User: What is the target, and where does the binder sit on it?

Expert: It is a bacterial FeoA domain protein, from a family associated with ferrous iron uptake. The site spans largely nonpolar strands, including Ala61 to Ile65, with neighbouring loops and the helical residues Arg30, Phe31, Leu34 and Asp69. All structures and binding changes here come from computation, not measurement.

User: The binder is a nanobody, and both chains are numbered sequentially, without an antibody scheme.

Target: MANNISLSTLHAGEKGTVVSISQDSRLRRRFFDLGIIPGTVIECIQQSALGDPTAYLIREAVIAIRSEDADCIQVDLV

Starting nanobody: EVQLVESGGGQVETGGSLRLSCQASGSTSSIHFMAWFRQRPGKEREFVATINIRDGGTTYGSSVKGRFTISRDNAKSTVYLQMNSLKPEDTAVYYCYAAGLFERSWGQGTQVTVSS

Folding the sequences together gives this model.
Amino acid sequence: MANNISLSTLHAGEKGTVVSISQDSRLRRRFFDLGIIPGTVIECIQQSALGDPTAYLIREAVIAIRSEDADCIQVDLV
Amino acid sequence: EVQLVESGGGQVETGGSLRLSCQASGSTSSIHFMAWFRQRPGKEREFVATINIRDGGTTYGSSVKGRFTISRDNAKSTVYLQMNSLKPEDTAVYYCYAAGLFERSWGQGTQVTVSS
């Protein structure tokens, strides 16, 4: 079994390498434009006190992603 | 649309301190996080610090943790980076950055030079 998990399950300080993005994601094109593609390394850097959104470090940018949208991104833990 | 203007850069000796400011204007209600990045000579831009401007939570890059402090003044739509115990390797252009769910904005950058 691959170690494929949802991006939304990462805790602060953890990293994942993108495996796939769900075809059902309403933000698939936006993620692509941000450079979120298979092979991209994403780090969870800060979860909000109220639970959403979470800040992720992606390529040299901080991206705020809600948990429901992060659920659509599958990663392998680094 | 969000505009970011940095200030406070300059030259300082090793061990010294500087405080950077970044004032945001425009549609700032959409911003969730503000951050500082830096680009050292010959290197890619790297993460320095971020603050959740709504709840005050902060996170730091490992190379600056304990020396730099990010803070906010929401009444002025401004974030600050207090840089203490500066080292020559902190020499870089420092960029302010703002992130909302659908927005990203970069400042123009401010030069920080730390002399031996």
């Amino acid at each position: 079994m691959a170690n494929n998990i949802s991006l939304s399950t990462l805790h602060a300080g953890e990293k994942g390498t993108v495996v796939s993005i769900s075809q059902d994601s309403r933000l698939r094109r936006r993620f692509f434009d941000l450079g979120i593609i298979p092979g991209t390394v994403i780090e969870c850097i800060q979860q909000s006190a109220l639970g959403d959104p979470t800040a992720y470090l992606i390529r040299e940018a901080v991206i705020a992603i809600r948990s429901e949208d992060a659920d659509c991104i599958q990663v392998d833990l680094v | 649309e969000v505009q970011l203007v940095e200030s406070g850069g300059g030259q300082v000796e090793t061990g010294g301190s500087l405080r950077l400011s970044c004032q945001a204007s425009g549609s700032t209600s959409s911003i969730h996080f503000m951050a500082w990045f830096r680009q050292r000579p010959g290197k890619e831009r790297e993460f320095v610090a971020t603050i959740n401007i709504r709840d005050g939570g902060t996170t730091y890059g490992s190379s600056v943790k304990g020396r730099f402090t990010i803070s906010r003044d929401n009444a002025k739509s401004t974030v600050y980076l207090q840089m203490n115990s500066l080292k020559p390797e902190d020499t870089a252009v420092y960029y302010c950055y703002a992130a909302g769910l659908f927005e990203r904005s970069w400042g123009q950058g401010t030069q920080v030079t730390v002399s031996s």

Each candidate is compared with the reference, the best design up to that point. In the nanobody's CDR1, Phe33 rests on target Gln46, Thr54, Ala55 and Ala64. In CDR3, Leu101 meets target Pro53, Ala64 and Arg66. Is F33P with L101M affinity-enhancing, affinity-reducing or affinity-neutral?

Expert: Strongly affinity-reducing, by prediction. The nanobody binds in a different pose, with Pro33 finding no lasting contact and Met101 just grazing target Glu60. Either replacement could be responsible.

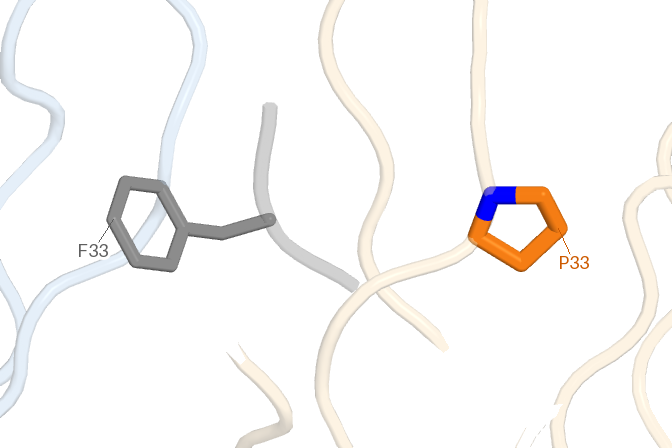
F33P, with the old binder laid onto the new pose and no target residue near enough to draw; close-ups show old side chains gray, new ones orange and target residues blue. Dashes in these pictures mark polar contacts in a single prediction; the text counts only contacts that most of the models share.

User: CDR3's Tyr97 lies against target Ala61 and Val62, hydrogen-bonding to the latter's backbone. Does the Y97T variant hold on more tightly?

Expert: Seemingly not; its predicted grip stays similar. Thr97 keeps no consistent contact, but the nanobody's Phe102 gains target Phe31, Leu34 and Asp69, which may compensate.

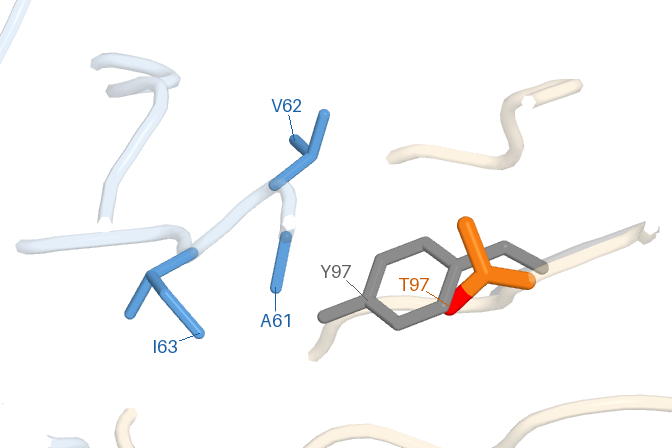
Y97T beside target Ala61, Val62 and Ile63.

User: Should Y97L, replacing that same tyrosine, go into affinity maturation?

Expert: Yes; it is predicted to boost binding and becomes the reference. Leu97 loses the hydrogen bond but still covers target Ala61 and Val62. The nanobody's Phe33, Ala99 and Trp106 gain target Pro53, Val62 and Ala61 respectively, while its Arg104 leaves target Leu34. Leucine probably fills this nonpolar spot while letting its neighbours settle closer.

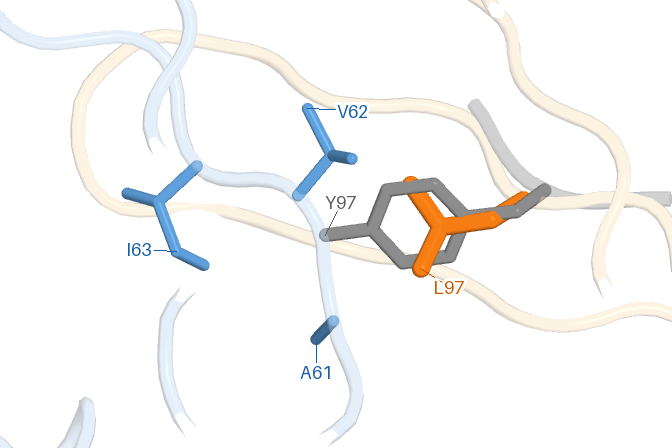
Y97L beside target Ala61, Val62 and Ile63.

User: In CDR2, Asn52 hydrogen-bonds to target Ser48, while Thr59 touches target Ile45 and hydrogen-bonds to Gln46. If N52F and T59S were adopted, would they be worth keeping?

Expert: No, predicted binding declines sharply, and no reliable binding arrangement emerges. Phenylalanine cannot make asparagine's hydrogen bond and serine offers less nonpolar surface, but their effects cannot be separated.

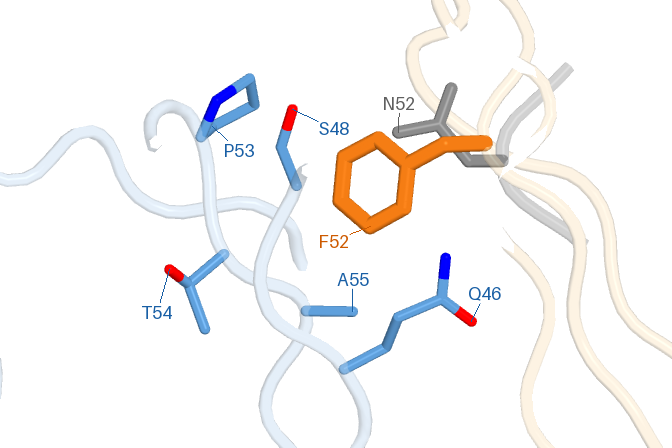
N52F near target Gln46, Ser48, Pro53, Thr54 and Ala55.

User: CDR2's Gly57 hydrogen-bonds through its backbone to target Gln46. Would G57R make a stronger or weaker candidate?

Expert: Neither; it is predicted to be equivalent. Arg57 keeps that bond, lies along target Gln46 and Ala49, and bonds to the backbone of target Gln47. The nanobody's Phe33 loses target Gln46 and Pro53, perhaps cancelling the gain.

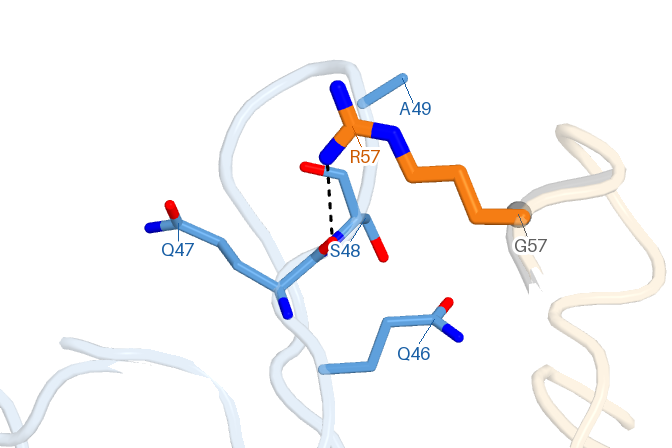
G57R with target Gln46, Gln47, Ser48 and Ala49.

User: In CDR3, Leu97 covers target Ala61 and Val62, and Arg104 touches target Ile63. Does L97I with R104H make the binder stick better?

Expert: No, it makes predicted binding worse. His104 reaches target Ala61 and Ile63, and the nanobody's Phe102 gains a backbone bond with target Ala64. However, both Ile97 and framework Phe47 lose target Val62, and that poorer coverage may outweigh the additions.

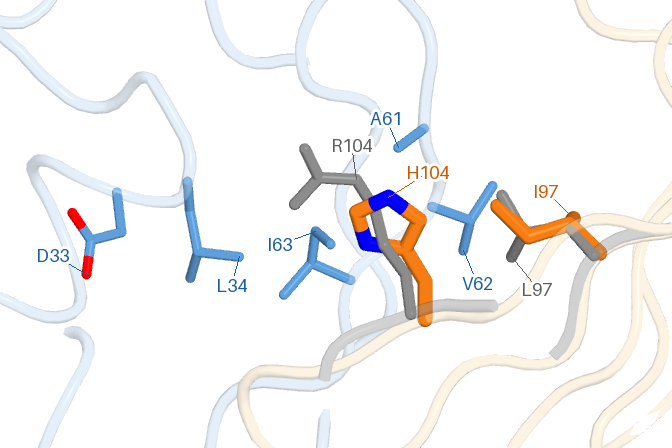
R104H and L97I near target Asp33, Leu34 and Ala61 to Ile63.

User: How would you categorise R104S, which removes that arginine from target Ile63?

Expert: Affinity-neutral in the prediction. Ser104 only brushes target Ala61 to Ile63, while the nanobody's Gly100 and Phe102 form backbone bonds with target Ala64. The long, charged side chain appears dispensable.

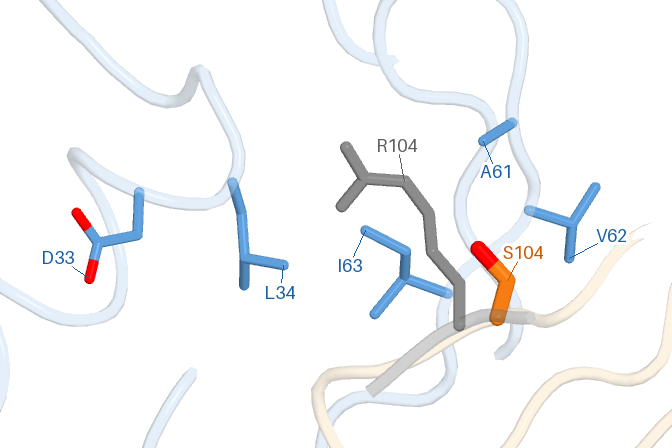
R104S near target Asp33, Leu34 and Ala61 to Ile63.

User: The reference's Phe33 spans target Gln46, Pro53, Thr54, Ala55 and Ala64, and its Leu97 covers target Ala61 and Val62. Does F33I with L97F hold on more tightly?

Expert: Seemingly not; its predicted grip loosens greatly. The complex is too uncertain to read contacts from. Removing one ring and adding another may spoil the fit at either position.

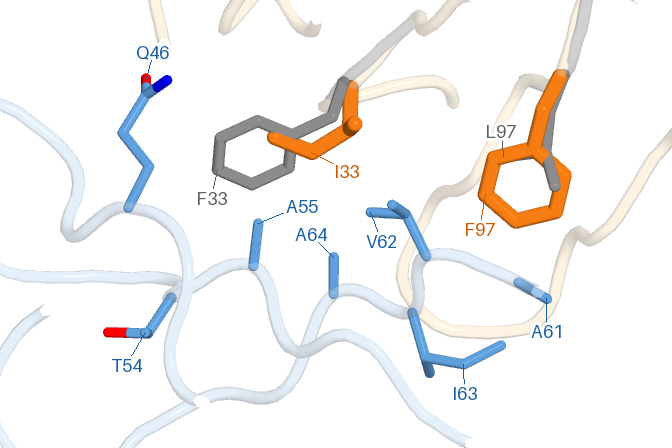
F33I and L97F laid onto the earlier design's pose, near target Gln46, Thr54, Ala55 and Ala61 to Ala64.

User: Should F33L with L101M go into maturation? It alters that same phenylalanine and the leucine against target Pro53, Ala64 and Arg66.

Expert: No; it is predicted to undermine binding severely. Leu33 meets target Ala55, Val62 and Ala64, while Met101 moves to target Leu27, Phe31, Ile63, Ile65 and Asp69. The nanobody's Asp55 takes over the bond to target Ser48 from Asn52. Both new side chains are hydrophobic, yet both leave target Pro53, suggesting that shape matters too.

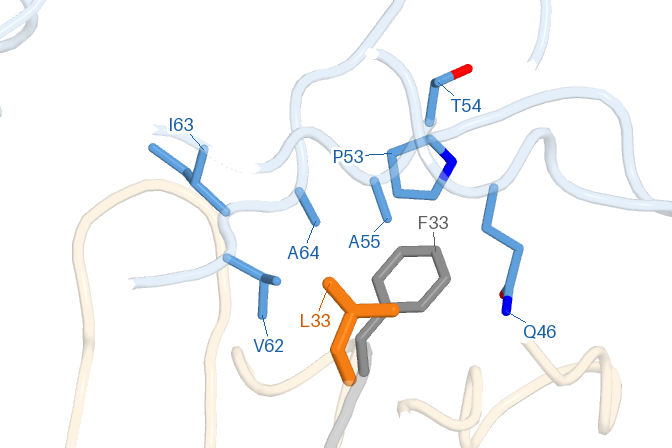
F33L with target Gln46, Pro53 to Ala55 and Val62 to Ala64.

User: If L97R replaced the leucine on target Ala61 and Val62, would it be worth keeping?

Expert: No, predicted binding declines steeply. Arg97 retains only target Ala61, which the nanobody's Trp106 loses, and its Arg104 shifts from target Ile63 to Leu34. A long, charged group probably suits this nonpolar patch poorly, and no salt bridge to nearby target Glu60 appears.

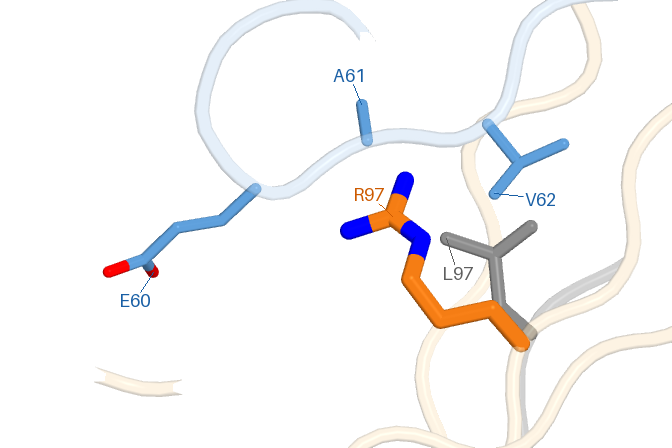
L97R beside target Glu60, Ala61 and Val62.

User: Would F33Q, replacing the ring over target Gln46, Pro53 to Ala55 and Ala64, be stronger or weaker?

Expert: Much weaker, the prediction suggests. Gln33 keeps only target Ala55. The nanobody's Asn52, Ala99 and Leu101 also lose target Ser48, Val62 and Ala64 respectively. This single replacement isolates position 33, whose broad ring seems to support contacts in both other CDRs.

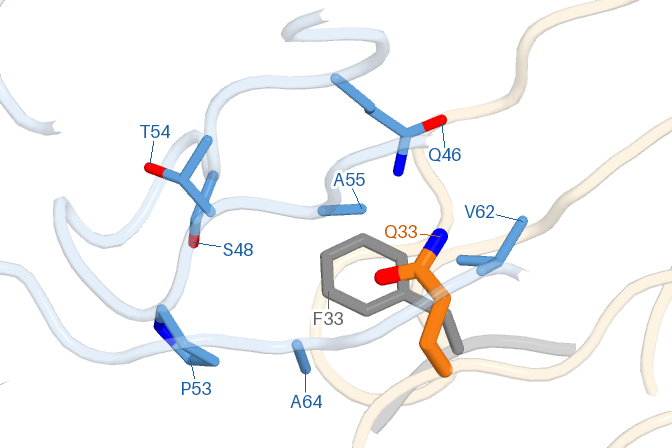
F33Q with target Gln46, Ser48, Pro53 to Ala55, Val62 and Ala64.

User: The nanobody's Phe33 and Leu101 both touch target Pro53 and Ala64. Does F33R with L101P make it stick better?

Expert: No, predicted binding is far worse, with no trustworthy pose. Arginine brings charge to a largely nonpolar surface and proline restricts the CDR3 backbone; either might be disruptive.

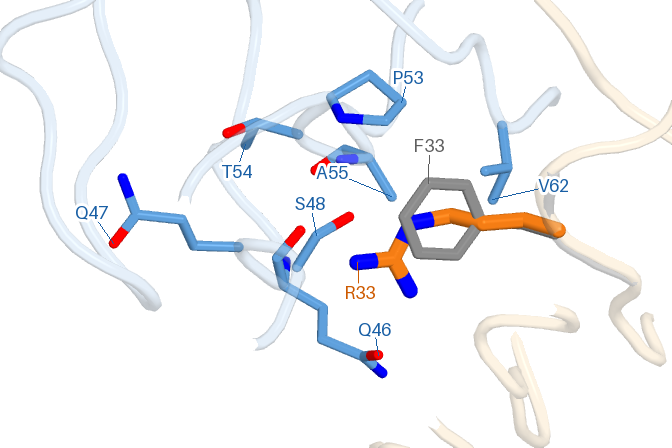
F33R laid onto the earlier design's pose, near target Gln46 to Ser48, Pro53 to Ala55 and Val62.

User: CDR3's Leu97 and Ala99 share target Val62, and Leu97 also meets target Ala61. What category does L97F with A99G fall into?

Expert: Markedly affinity-reducing, as modelled. Phe97 keeps both contacts, but Gly99 scarcely reaches target Val62. The nanobody's Leu101 loses target Arg66, and its Trp106 loses target Ala61. The larger ring may displace neighbours, or the missing methyl may loosen the loop.

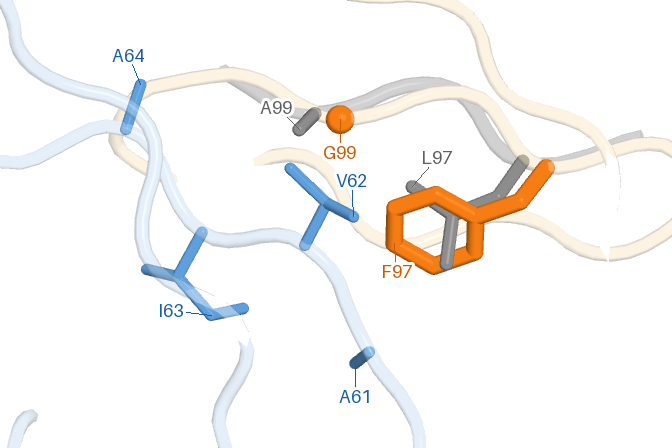
L97F and A99G beside target Ala61 to Ala64.

User: CDR3's Phe102 sits among target Arg30, Phe31, Leu34 and Asp69. Does F102K hold on more tightly when paired with L97I, at the leucine on target Ala61 and Val62?

Expert: Seemingly not; its predicted grip loosens. Lys102 merely skims target Arg30 and Ile97 has no persistent partner. The nanobody's Phe47 and Trp106 lose target Val62 and Ala61, though its Thr50 and Asn52 gain target Gln46. Lost nonpolar contact at either position could explain the decline.

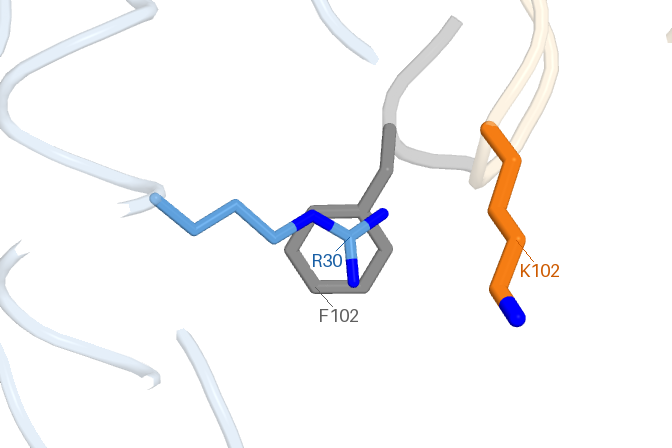
F102K near target Arg30, with the old binder laid onto the new pose.

User: Should F33I with G57A go into maturation? Both old residues contact target Gln46, Phe33 as part of its wider patch and Gly57 through its backbone.

Expert: No; it is expected to undermine binding badly. Ala57 keeps the backbone bond, but Ile33 covers only target Ala55, Val62 and Ala64. The nanobody's Asp55 and Ala99 stop resting on target Ala49 and Val62. Since position 57 tolerates arginine, the missing ring is the likelier cause, though it is not isolated.

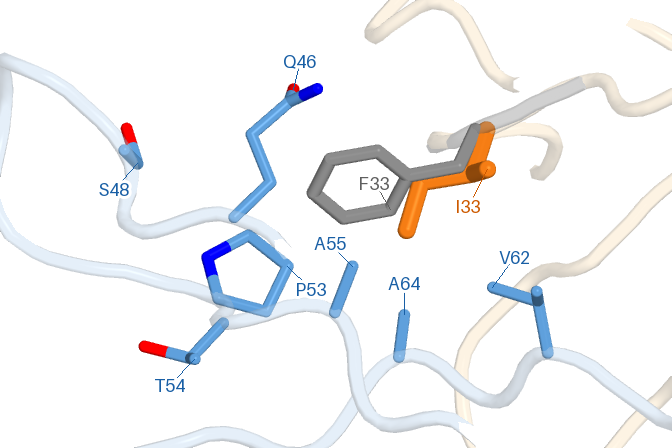
F33I with target Gln46, Ser48, Pro53 to Ala55, Val62 and Ala64.

User: The nanobody's Ala99 touches target Val62. Would A99L be worth keeping?

Expert: No, computed binding declines substantially. Leu99 still touches target Val62, but framework Phe47 loses it, and framework Phe37 loses target Glu60 and Ala61. The extra bulk probably wedges the surfaces apart, despite new contacts from the nanobody's Glu44 and Thr50.

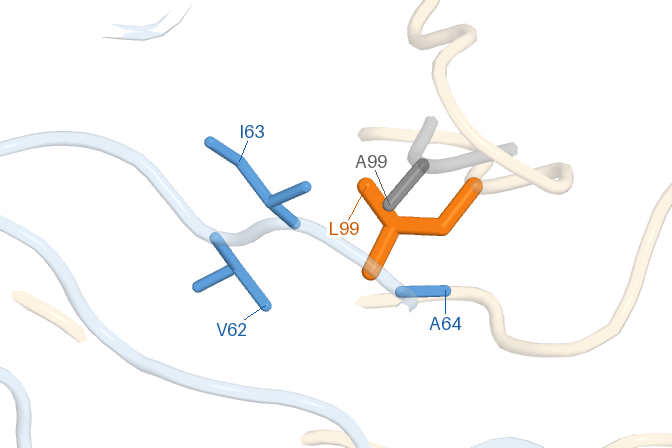
A99L beside target Val62, Ile63 and Ala64.

User: Is A99L with L101F stronger or weaker? It changes that alanine and the leucine on target Pro53, Ala64 and Arg66.

Expert: Far weaker, by prediction, and no dependable complex emerges. A99L alone already costs a great deal, so this says little about Phe101 except that it offers no rescue.

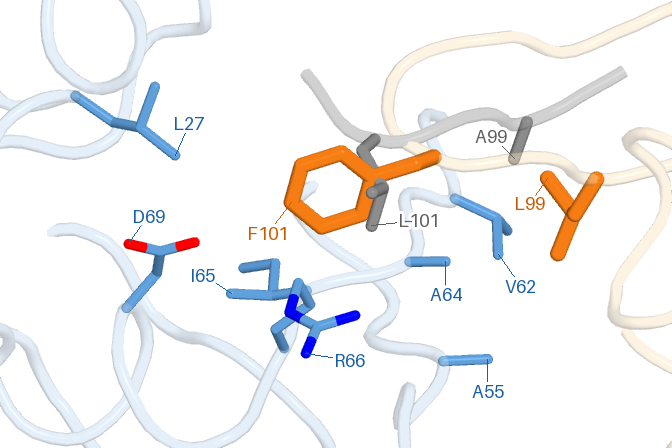
L101F and A99L near target Leu27, Ala55, Val62, Ala64 to Arg66 and Asp69.

User: The nanobody's Thr59 touches target Ile45 and hydrogen-bonds to Gln46, while its Gly100 grazes target Ala64. Does T59F with G100I make it stick better?

Expert: No, modelled binding worsens. Phe59 keeps target Ile45 but loses the hydrogen bond, and Ile100 still only grazes target Ala64, although the nanobody's His32 and Phe102 gain contact there. The lost bond or added bulk in CDR3 may be responsible.

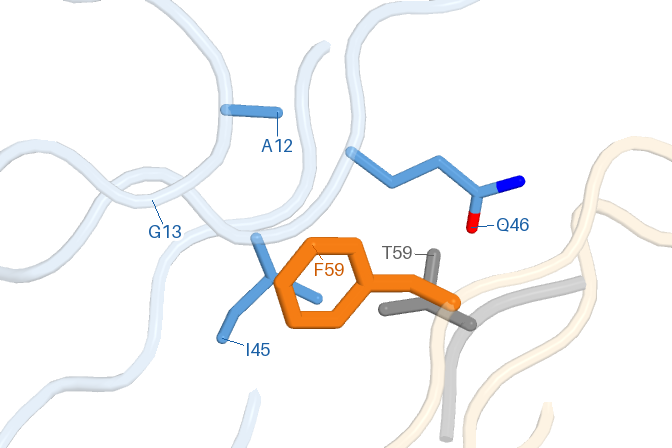
T59F near target Ala12, Gly13, Ile45 and Gln46.

User: How would you categorise G100A with F102Y? Gly100 grazes target Ala64, and Phe102 lies among target Arg30, Phe31, Leu34 and Asp69.

Expert: Affinity-enhancing in the prediction, so it becomes the reference. Ala100 adds little direct contact. Tyr102 nestles against target Leu27, Phe31, Ile65 and Asp69, hydrogen-bonding to Asp69 and the backbone of Arg66, while its own backbone bonds to target Arg30 and Ala64. Tyrosine plausibly suits a nonpolar pocket with a polar rim, and alanine may steady the loop, but neither is tested alone.

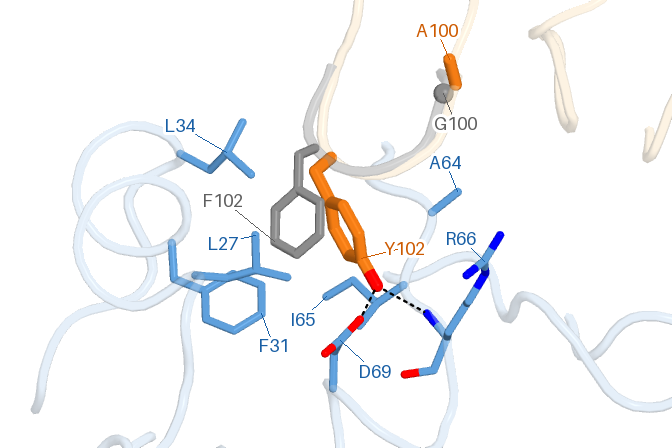
F102Y and G100A with target Leu27, Phe31, Leu34, Ala64 to Arg66 and Asp69.

User: Which design is best overall?

Expert: The one carrying Y97L, G100A and F102Y. Its predicted binding is far better than the start's, and its interface is modelled with confidence.

Final nanobody: EVQLVESGGGQVETGGSLRLSCQASGSTSSIHFMAWFRQRPGKEREFVATINIRDGGTTYGSSVKGRFTISRDNAKSTVYLQMNSLKPEDTAVYYCLAAALYERSWGQGTQVTVSS

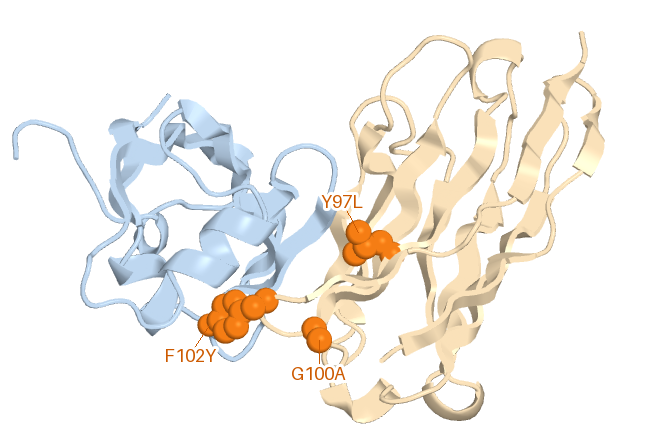
The final complex, with the target pale blue, the binder pale orange and side chains that differ from the start as orange spheres.

User: What does this target want from a binder?

Expert: The predictions favor closely fitted nonpolar side chains across its strands. On the nanobody, that means phenylalanine at 33 over target Pro53 to Ala55, leucine at 97 by target Ala61, and a small alanine at 99 on target Val62, leaving room for framework Phe37 and Phe47. Tyrosine at 102, paired with alanine at 100, supplies both a ring for target Leu27, Phe31 and Ile65 and a hydrogen bond for target Asp69.

They also favor retaining the nanobody's Leu101 and its polar Asn52 and Thr59, though these change only in pairs. Binder positions 57 and 104 appear more forgiving. Avoid losing the ring at 33, putting a positive charge at 97 or adding bulk at 99, since each is predicted to cost contacts well beyond the replaced residue.